# Editing a nanobody against a DUF2441 protein

Target, a DUF2441 domain-containing protein from Paenibacillus lutimineralis: MNSTLNHYLITLREVVFEEVRAEMFPDYPSRQRGLWVMPMDSKPFIYWWGNLGREGKLFSVKLTGKLHRANQDFLILNTRPLNVLRENAIKYWSGDGAQNSYQAEILFEGDVEVLEEINYTVDEKL

Starting nanobody: DVQLQASGGGSVQAGGSLRLSCVASQNISPNHPMGWYRQVPGSQRERVALIFKDETYYAGSVEGRFTISRDNAKNSIYLQMNNLKPEDSAVYYCRAHVPGGYWGQGTQVTVSS

Structure prediction before any mutation:
Amino acid sequence: MNSTLNHYLITLREVVFEEVRAEMFPDYPSRQRGLWVMPMDSKPFIYWWGNLGREGKLFSVKLTGKLHRANQDFLILNTRPLNVLRENAIKYWSGDGAQNSYQAEILFEGDVEVLEEINYTVDEKL
Amino acid sequence: DVQLQASGGGSVQAGGSLRLSCVASQNISPNHPMGWYRQVPGSQRERVALIFKDETYYAGSVEGRFTISRDNAKNSIYLQMNNLKPEDSAVYYCRAHVPGGYWGQGTQVTVSS
Repeated sequence: MNSTLNHYLITLREVVFEEVRAEMFPDYPSRQRGLWVMPMDSKPFIYWWGNLGREGKLFSVKLTGKLHRANQDFLILNTRPLNVLRENAIKYWSGDGAQNSYQAEILFEGDVEVLEEINYTVDEKL
Repeated sequence: DVQLQASGGGSVQAGGSLRLSCVASQNISPNHPMGWYRQVPGSQRERVALIFKDETYYAGSVEGRFTISRDNAKNSIYLQMNNLKPEDSAVYYCRAHVPGGYWGQGTQVTVSS
């Protein structure tokens, strides 16, 4: 699938997902305004940090706001009819299938307070 | 904040039926989704069914067997569970998707083979 088609499919997905959120789940964080967060001692965090090459600085934070745990598999790009995309949005926002920590993402919207810098060393084998 | 009370759980043999009820402490507009969720120990809660206005949505594992309904005059939703399987055993919770409206106390459903 070429990059132009992917761009339009992503844009369409995000429009439909925001429309469903605004209509049905207005107290949930918006994907257009939110951040993705991880619990500090979770296994997805370890994989995520490793995938970034462990570059930059790592901080623990206090979050005050809206959180939503959702299954990211419902974000799959395809060219199926819009009613299928709407059904996936409802599944995403209602938390269907979010039990698996490696398939789940946590979306946050609100205030972030940085608490302290976290030092991860090579000797911390995880 | 909205209080939710779920009831109607119990023990049944596989193939049996149960009807769950959930009453809210305040009127909840049909423009706010309400739903049934279930949880087995050690897992996150799983959406079972959702109702929004006249629209209903089901997890694939229960579609065709479970029916959600809403009675706005009684501030209640219901879950008719037919052809129950041991895999349906869980604590069932109701939820209203409104500000300040969260989880009801759960009701245990146990399906024996």

The site spans target helices carrying Glu23, Met24, Arg86, Ile90 and Ser94, and the loops around Tyr28 and Asp96. The nanobody, numbered sequentially, meets it with all three CDRs and with framework residues Tyr37 and Arg47.

All structures and binding outcomes here are computer predictions, not measurements. Each round makes one edit to the incumbent, the best design so far.

## Round 1: Y57D

Tyr57 in CDR2 hydrogen-bonds to the target's Arg86 and lies against Ile90. The aspartate variant underperforms in silico and has no reliable pose. A short carboxylate might seem to suit Arg86, but it probably cannot replace the ring's reach and nonpolar surface.

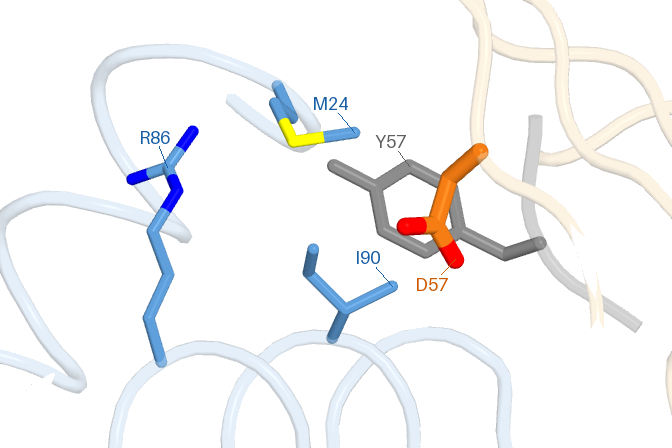
Y57D near Met24, Arg86 and Ile90, with the old side chain gray, the new one orange and target residues blue. Dashes in these pictures mark polar contacts in a single prediction; a bond that most other predictions lack is treated as absent in the text.

## Round 2: H32R

His32 in CDR1 has no lasting contact with the target. Arginine outperforms it in silico, making this variant the incumbent. Arg32 rests on the target's Pro26, and the binder's Leu50 now meets Ser94. The longer side chain plausibly reaches a loop that histidine misses.

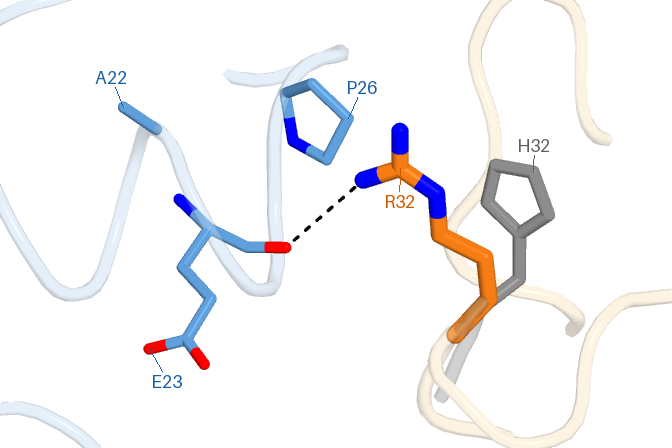
H32R with the target's Ala22, Glu23 and Pro26.

## Round 3: G100P

Gly100 in CDR3 makes no consistent target contact. With proline, the design underperforms badly in silico, and no pose can be assigned with confidence. Glycine permits backbone angles that proline forbids, so the edit may distort the loop.

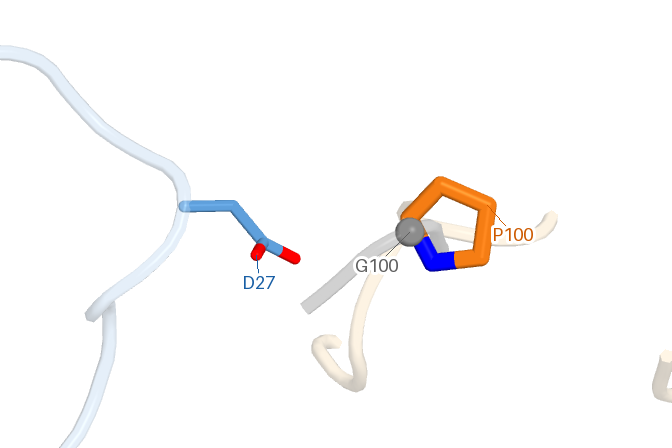
G100P with the target's Asp27.

## Round 4: P99I

Pro99 in CDR3 only grazes the target's Asp27. The isoleucine variant outperforms the incumbent in silico and replaces it. Ile99 sits against Asp27, and framework Gln44 reaches the target's Gly97 and Asn100. Other contacts go, including the binder's Arg47 salt bridge to Asp96, replaced by a backbone hydrogen bond. Removing proline's constraint may let CDR3 settle closer.

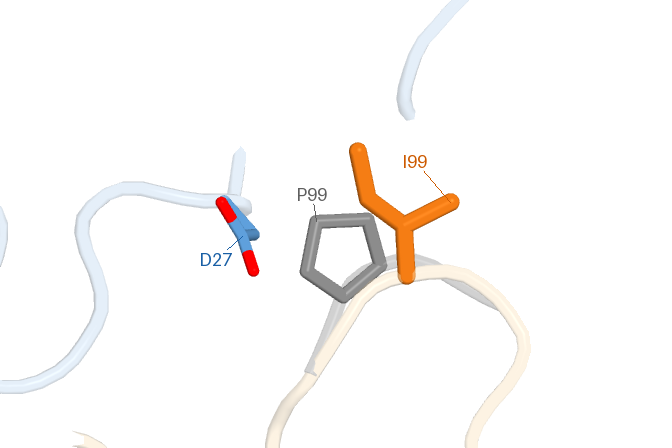
P99I with the target's Asp27, the old binder laid onto the new pose.

## Round 5: E55R

Glu55 in CDR2, which began with a salt bridge to the target's Arg86, now sits close to the like-charged Glu23. Reversing the charge outperforms the incumbent in silico, and the edit is kept. Arg55 forms a salt bridge with Glu23, a gain that apparently outweighs its own nearness to Arg86. Elsewhere, the binder's Arg32 reaches Asp27, and its Gln44 moves from Asn100 to hydrogen-bond with Ser101.

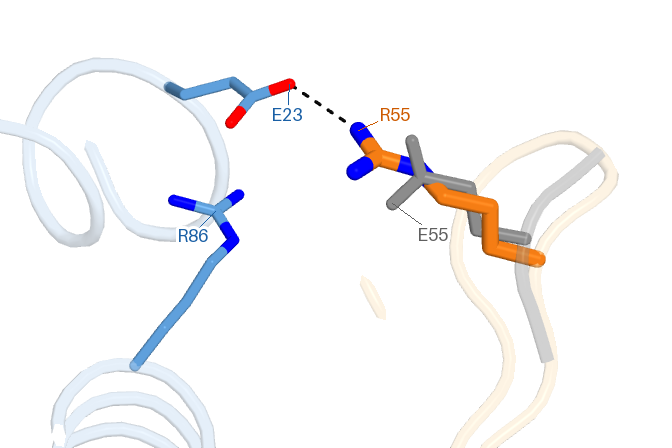
E55R with the target's Glu23 and Arg86.

## Round 6: I99H

Ile99 lies against the target's Asp27. Histidine performs about equally in silico, so isoleucine stays. His99 makes a backbone hydrogen bond to Asp27, while the binder's Arg32 stops packing there. That two such different residues both serve suggests that proline was the limitation.

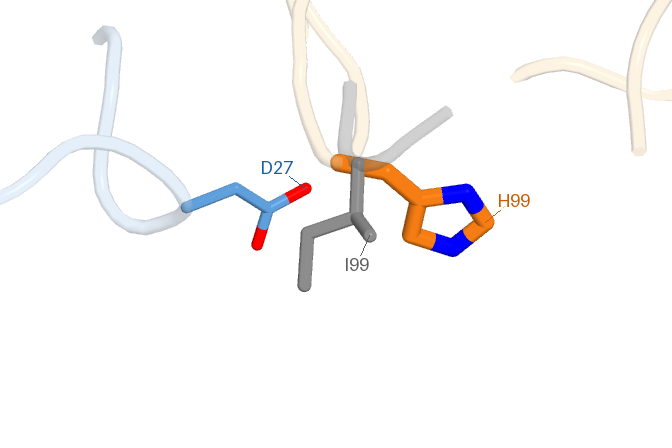
I99H with the target's Asp27.

## Round 7: V98G

Val98 in CDR3 just brushes the target's Asp27. In silico, glycine underperforms by a wide margin. It too brushes Asp27, but the pose shifts and the binder's Arg32 no longer packs against Pro26 or Asp27. Valine may brace the loop, as branched side chains restrict backbone motion.

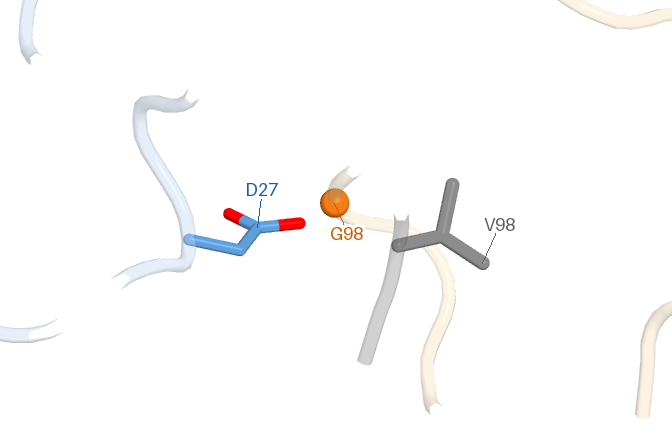
V98G with the target's Asp27.

## Round 8: L50F

Leu50 in CDR2 rests on the target's Ser94. Phenylalanine underperforms severely in silico, leaving the pose uncertain. The rigid ring may not fit the space leucine occupies.

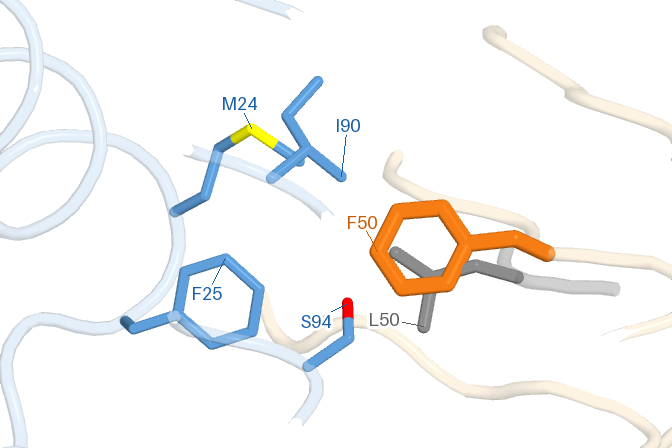
L50F with the target's Met24, Phe25, Ile90 and Ser94.

## Round 9: L50M

Methionine now replaces the same leucine beside the target's Ser94. It also underperforms heavily in silico. Met50 contacts Phe25 instead, and the binder's Gln44 and Arg45 lose hydrogen bonds to Ser101 and Gly97, despite gains elsewhere. An unbranched chain may seat the framework differently.

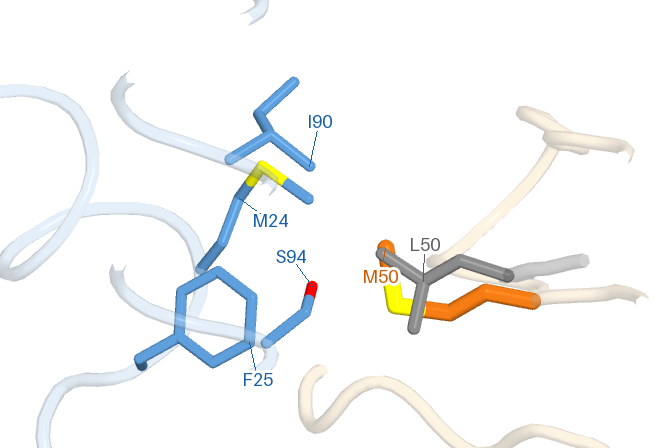
L50M with the target's Met24, Phe25, Ile90 and Ser94.

## Round 10: L50I

Isoleucine is an isomer of Leu50, the residue against the target's Ser94. This variant underperforms in silico, though less sharply than the previous two. Ile50 keeps the contact, but the binder's Arg47 loses its hydrogen bond to Ser94. All three replacements are hydrophobic, so leucine's shape seems to be what counts.

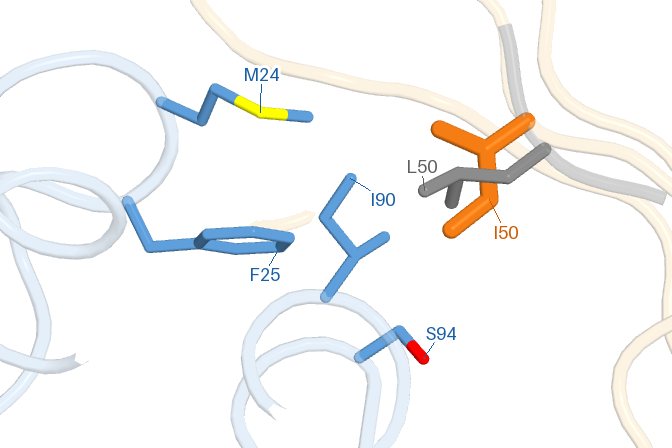
L50I with the target's Met24, Phe25, Ile90 and Ser94.

## Round 11: R32Y

Arg32 lies along the target's Pro26 and Asp27 and forms a salt bridge with the latter. Tyrosine roughly matches it in silico, and the incumbent is unchanged. Tyr32 covers both residues without a salt bridge, suggesting that reach matters more here than charge.

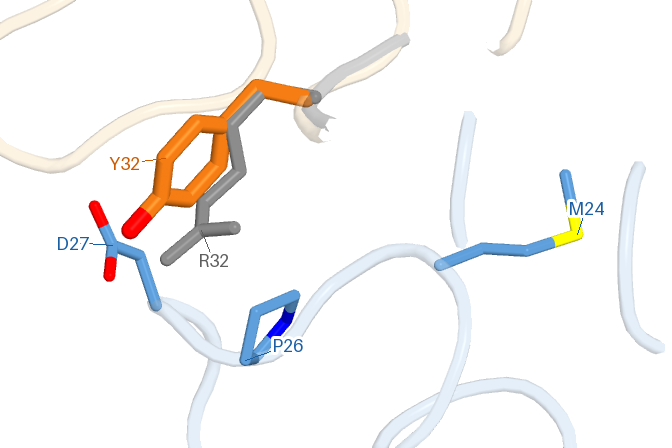
R32Y with the target's Met24, Pro26 and Asp27.

## Round 12: P33K

Pro33 in CDR1 nestles against the target's Met24 and Phe25. The lysine variant greatly underperforms in silico and yields no trustworthy pose. A long, charged chain probably suits this nonpolar patch poorly, and the loop may miss proline's rigidity.

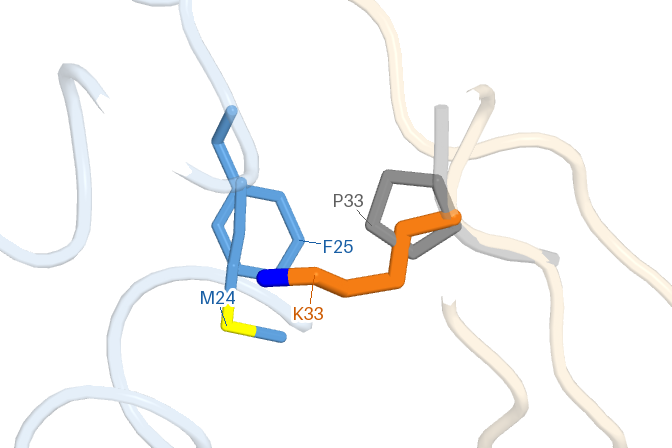
P33K with the target's Met24 and Phe25, the variant laid onto the earlier design's pose.

## Round 13: F52R

Phe52 in CDR2 covers the target's Glu23 and Met24. Arginine underperforms by far in silico, and its placement is unresolved. Any attraction to Glu23 apparently cannot make up for the lost ring.

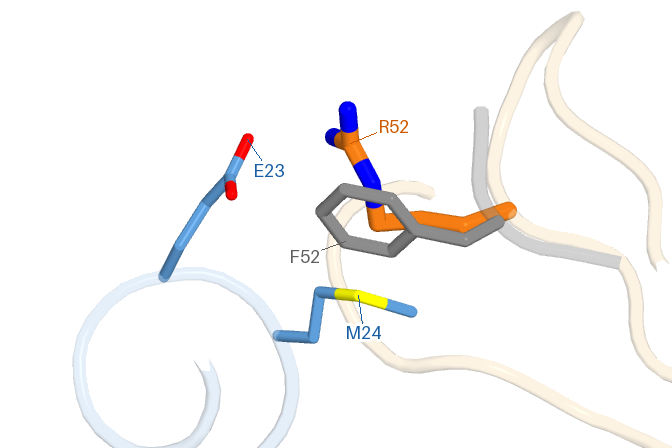
F52R with the target's Glu23 and Met24, the variant laid onto the earlier design's pose.

## Round 14: R95N

Arg95 in CDR3 has only a glancing contact with the target's Tyr28. Asparagine underperforms markedly in silico. It makes no stable contact, and the binder's Arg32 and Gln44 lose their packing on Asp27 and Ser101. Arginine's own slight contact does not explain so large a drop.

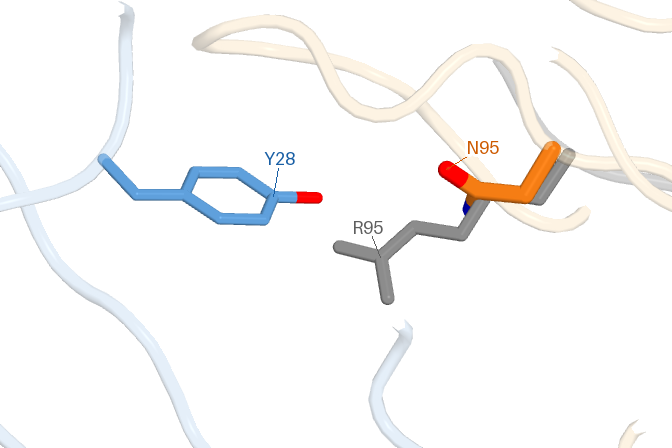
R95N with the target's Tyr28.

## Round 15: F52M

Methionine takes the place of Phe52 over the target's Glu23 and Met24. In silico, the variant underperforms by a large margin. Met52 keeps only Met24, and the binder loses Arg47's hydrogen bond and Leu50's packing at Ser94. Taken with F52R, this suggests a need for a broad, flat ring.

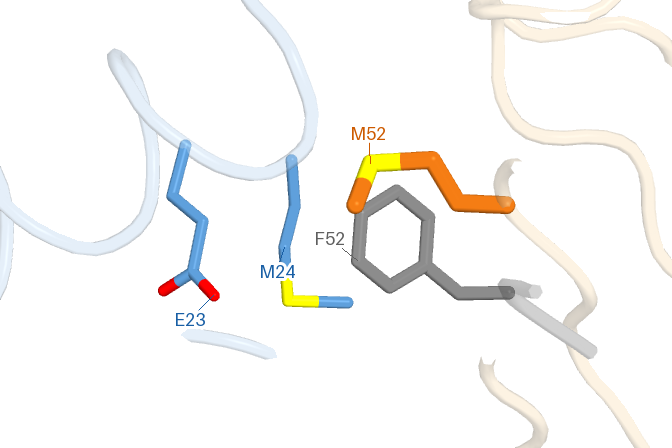
F52M with the target's Glu23 and Met24.

## Round 16: Y57W

In the incumbent, Tyr57 lies against the target's Met24 and Ile90. Tryptophan underperforms substantially in silico. It keeps both contacts and adds a hydrogen bond to Glu87, but the binder's Arg32 and Gln44 lose their packing on Asp27 and Ser101. The larger ring may nudge the whole nanobody.

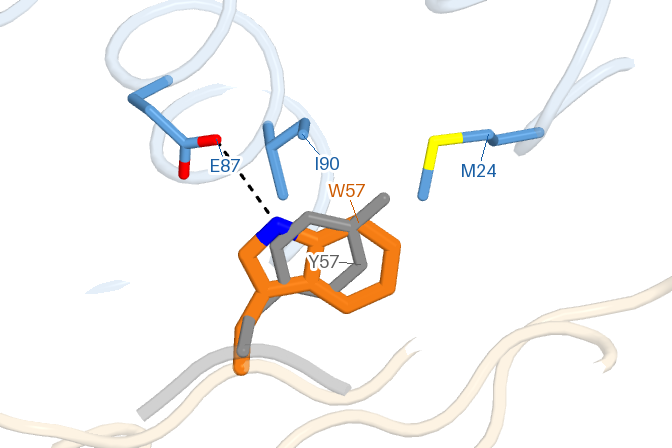
Y57W with the target's Met24, Glu87 and Ile90.

## Round 17: Y57G

Glycine removes the Tyr57 side chain that touches the target's Met24 and Ile90. The design underperforms drastically in silico. Gly57 holds no contact, and framework hydrogen bonds to Gly97 and Ser101 disappear. With aspartate and tryptophan also falling short, the spot seems to favor a tyrosine-sized ring.

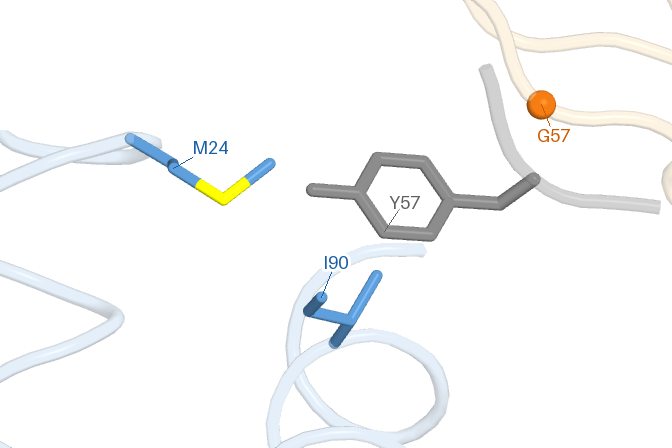
Y57G with the target's Met24 and Ile90.

## The resulting design

The best design carries H32R, P99I and E55R. It far outperforms the starting nanobody in silico, with moderate confidence in the predicted interface.

Final nanobody: DVQLQASGGGSVQAGGSLRLSCVASQNISPNRPMGWYRQVPGSQRERVALIFKDRTYYAGSVEGRFTISRDNAKNSIYLQMNNLKPEDSAVYYCRAHVIGGYWGQGTQVTVSS

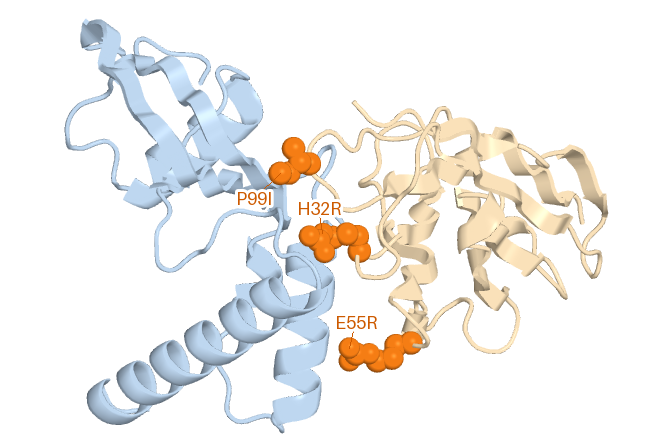
The whole final complex, with the target pale blue, the binder pale orange and side chains that differ from the start as orange spheres.

## What this target wants from a binder

Around the target's Met24, Phe25 and Ile90, the predictions favor closely fitted binder rings: Pro33, Phe52 and Tyr57. They favor leucine at binder position 50 against Ser94, and arginine over glutamate at 55, facing Glu23. The target's Pro26 and Asp27 are less selective, accepting arginine or tyrosine at binder position 32 and isoleucine or histidine at 99.

The modelled interface also relies on binder residues that were never edited. His97 hydrogen-bonds to the target's Tyr28, Tyr37 and Arg47 hold Ser94, and framework residues 42 to 45 line the loop from Gly97 to Ser101.

The predictions argue against charged replacements for the binder's rings, resizing Tyr57, reshaping Leu50 and placing proline at 99 or 100. They also favor keeping the binder's Arg95 and Val98, which seem to matter more than their slight target contacts suggest.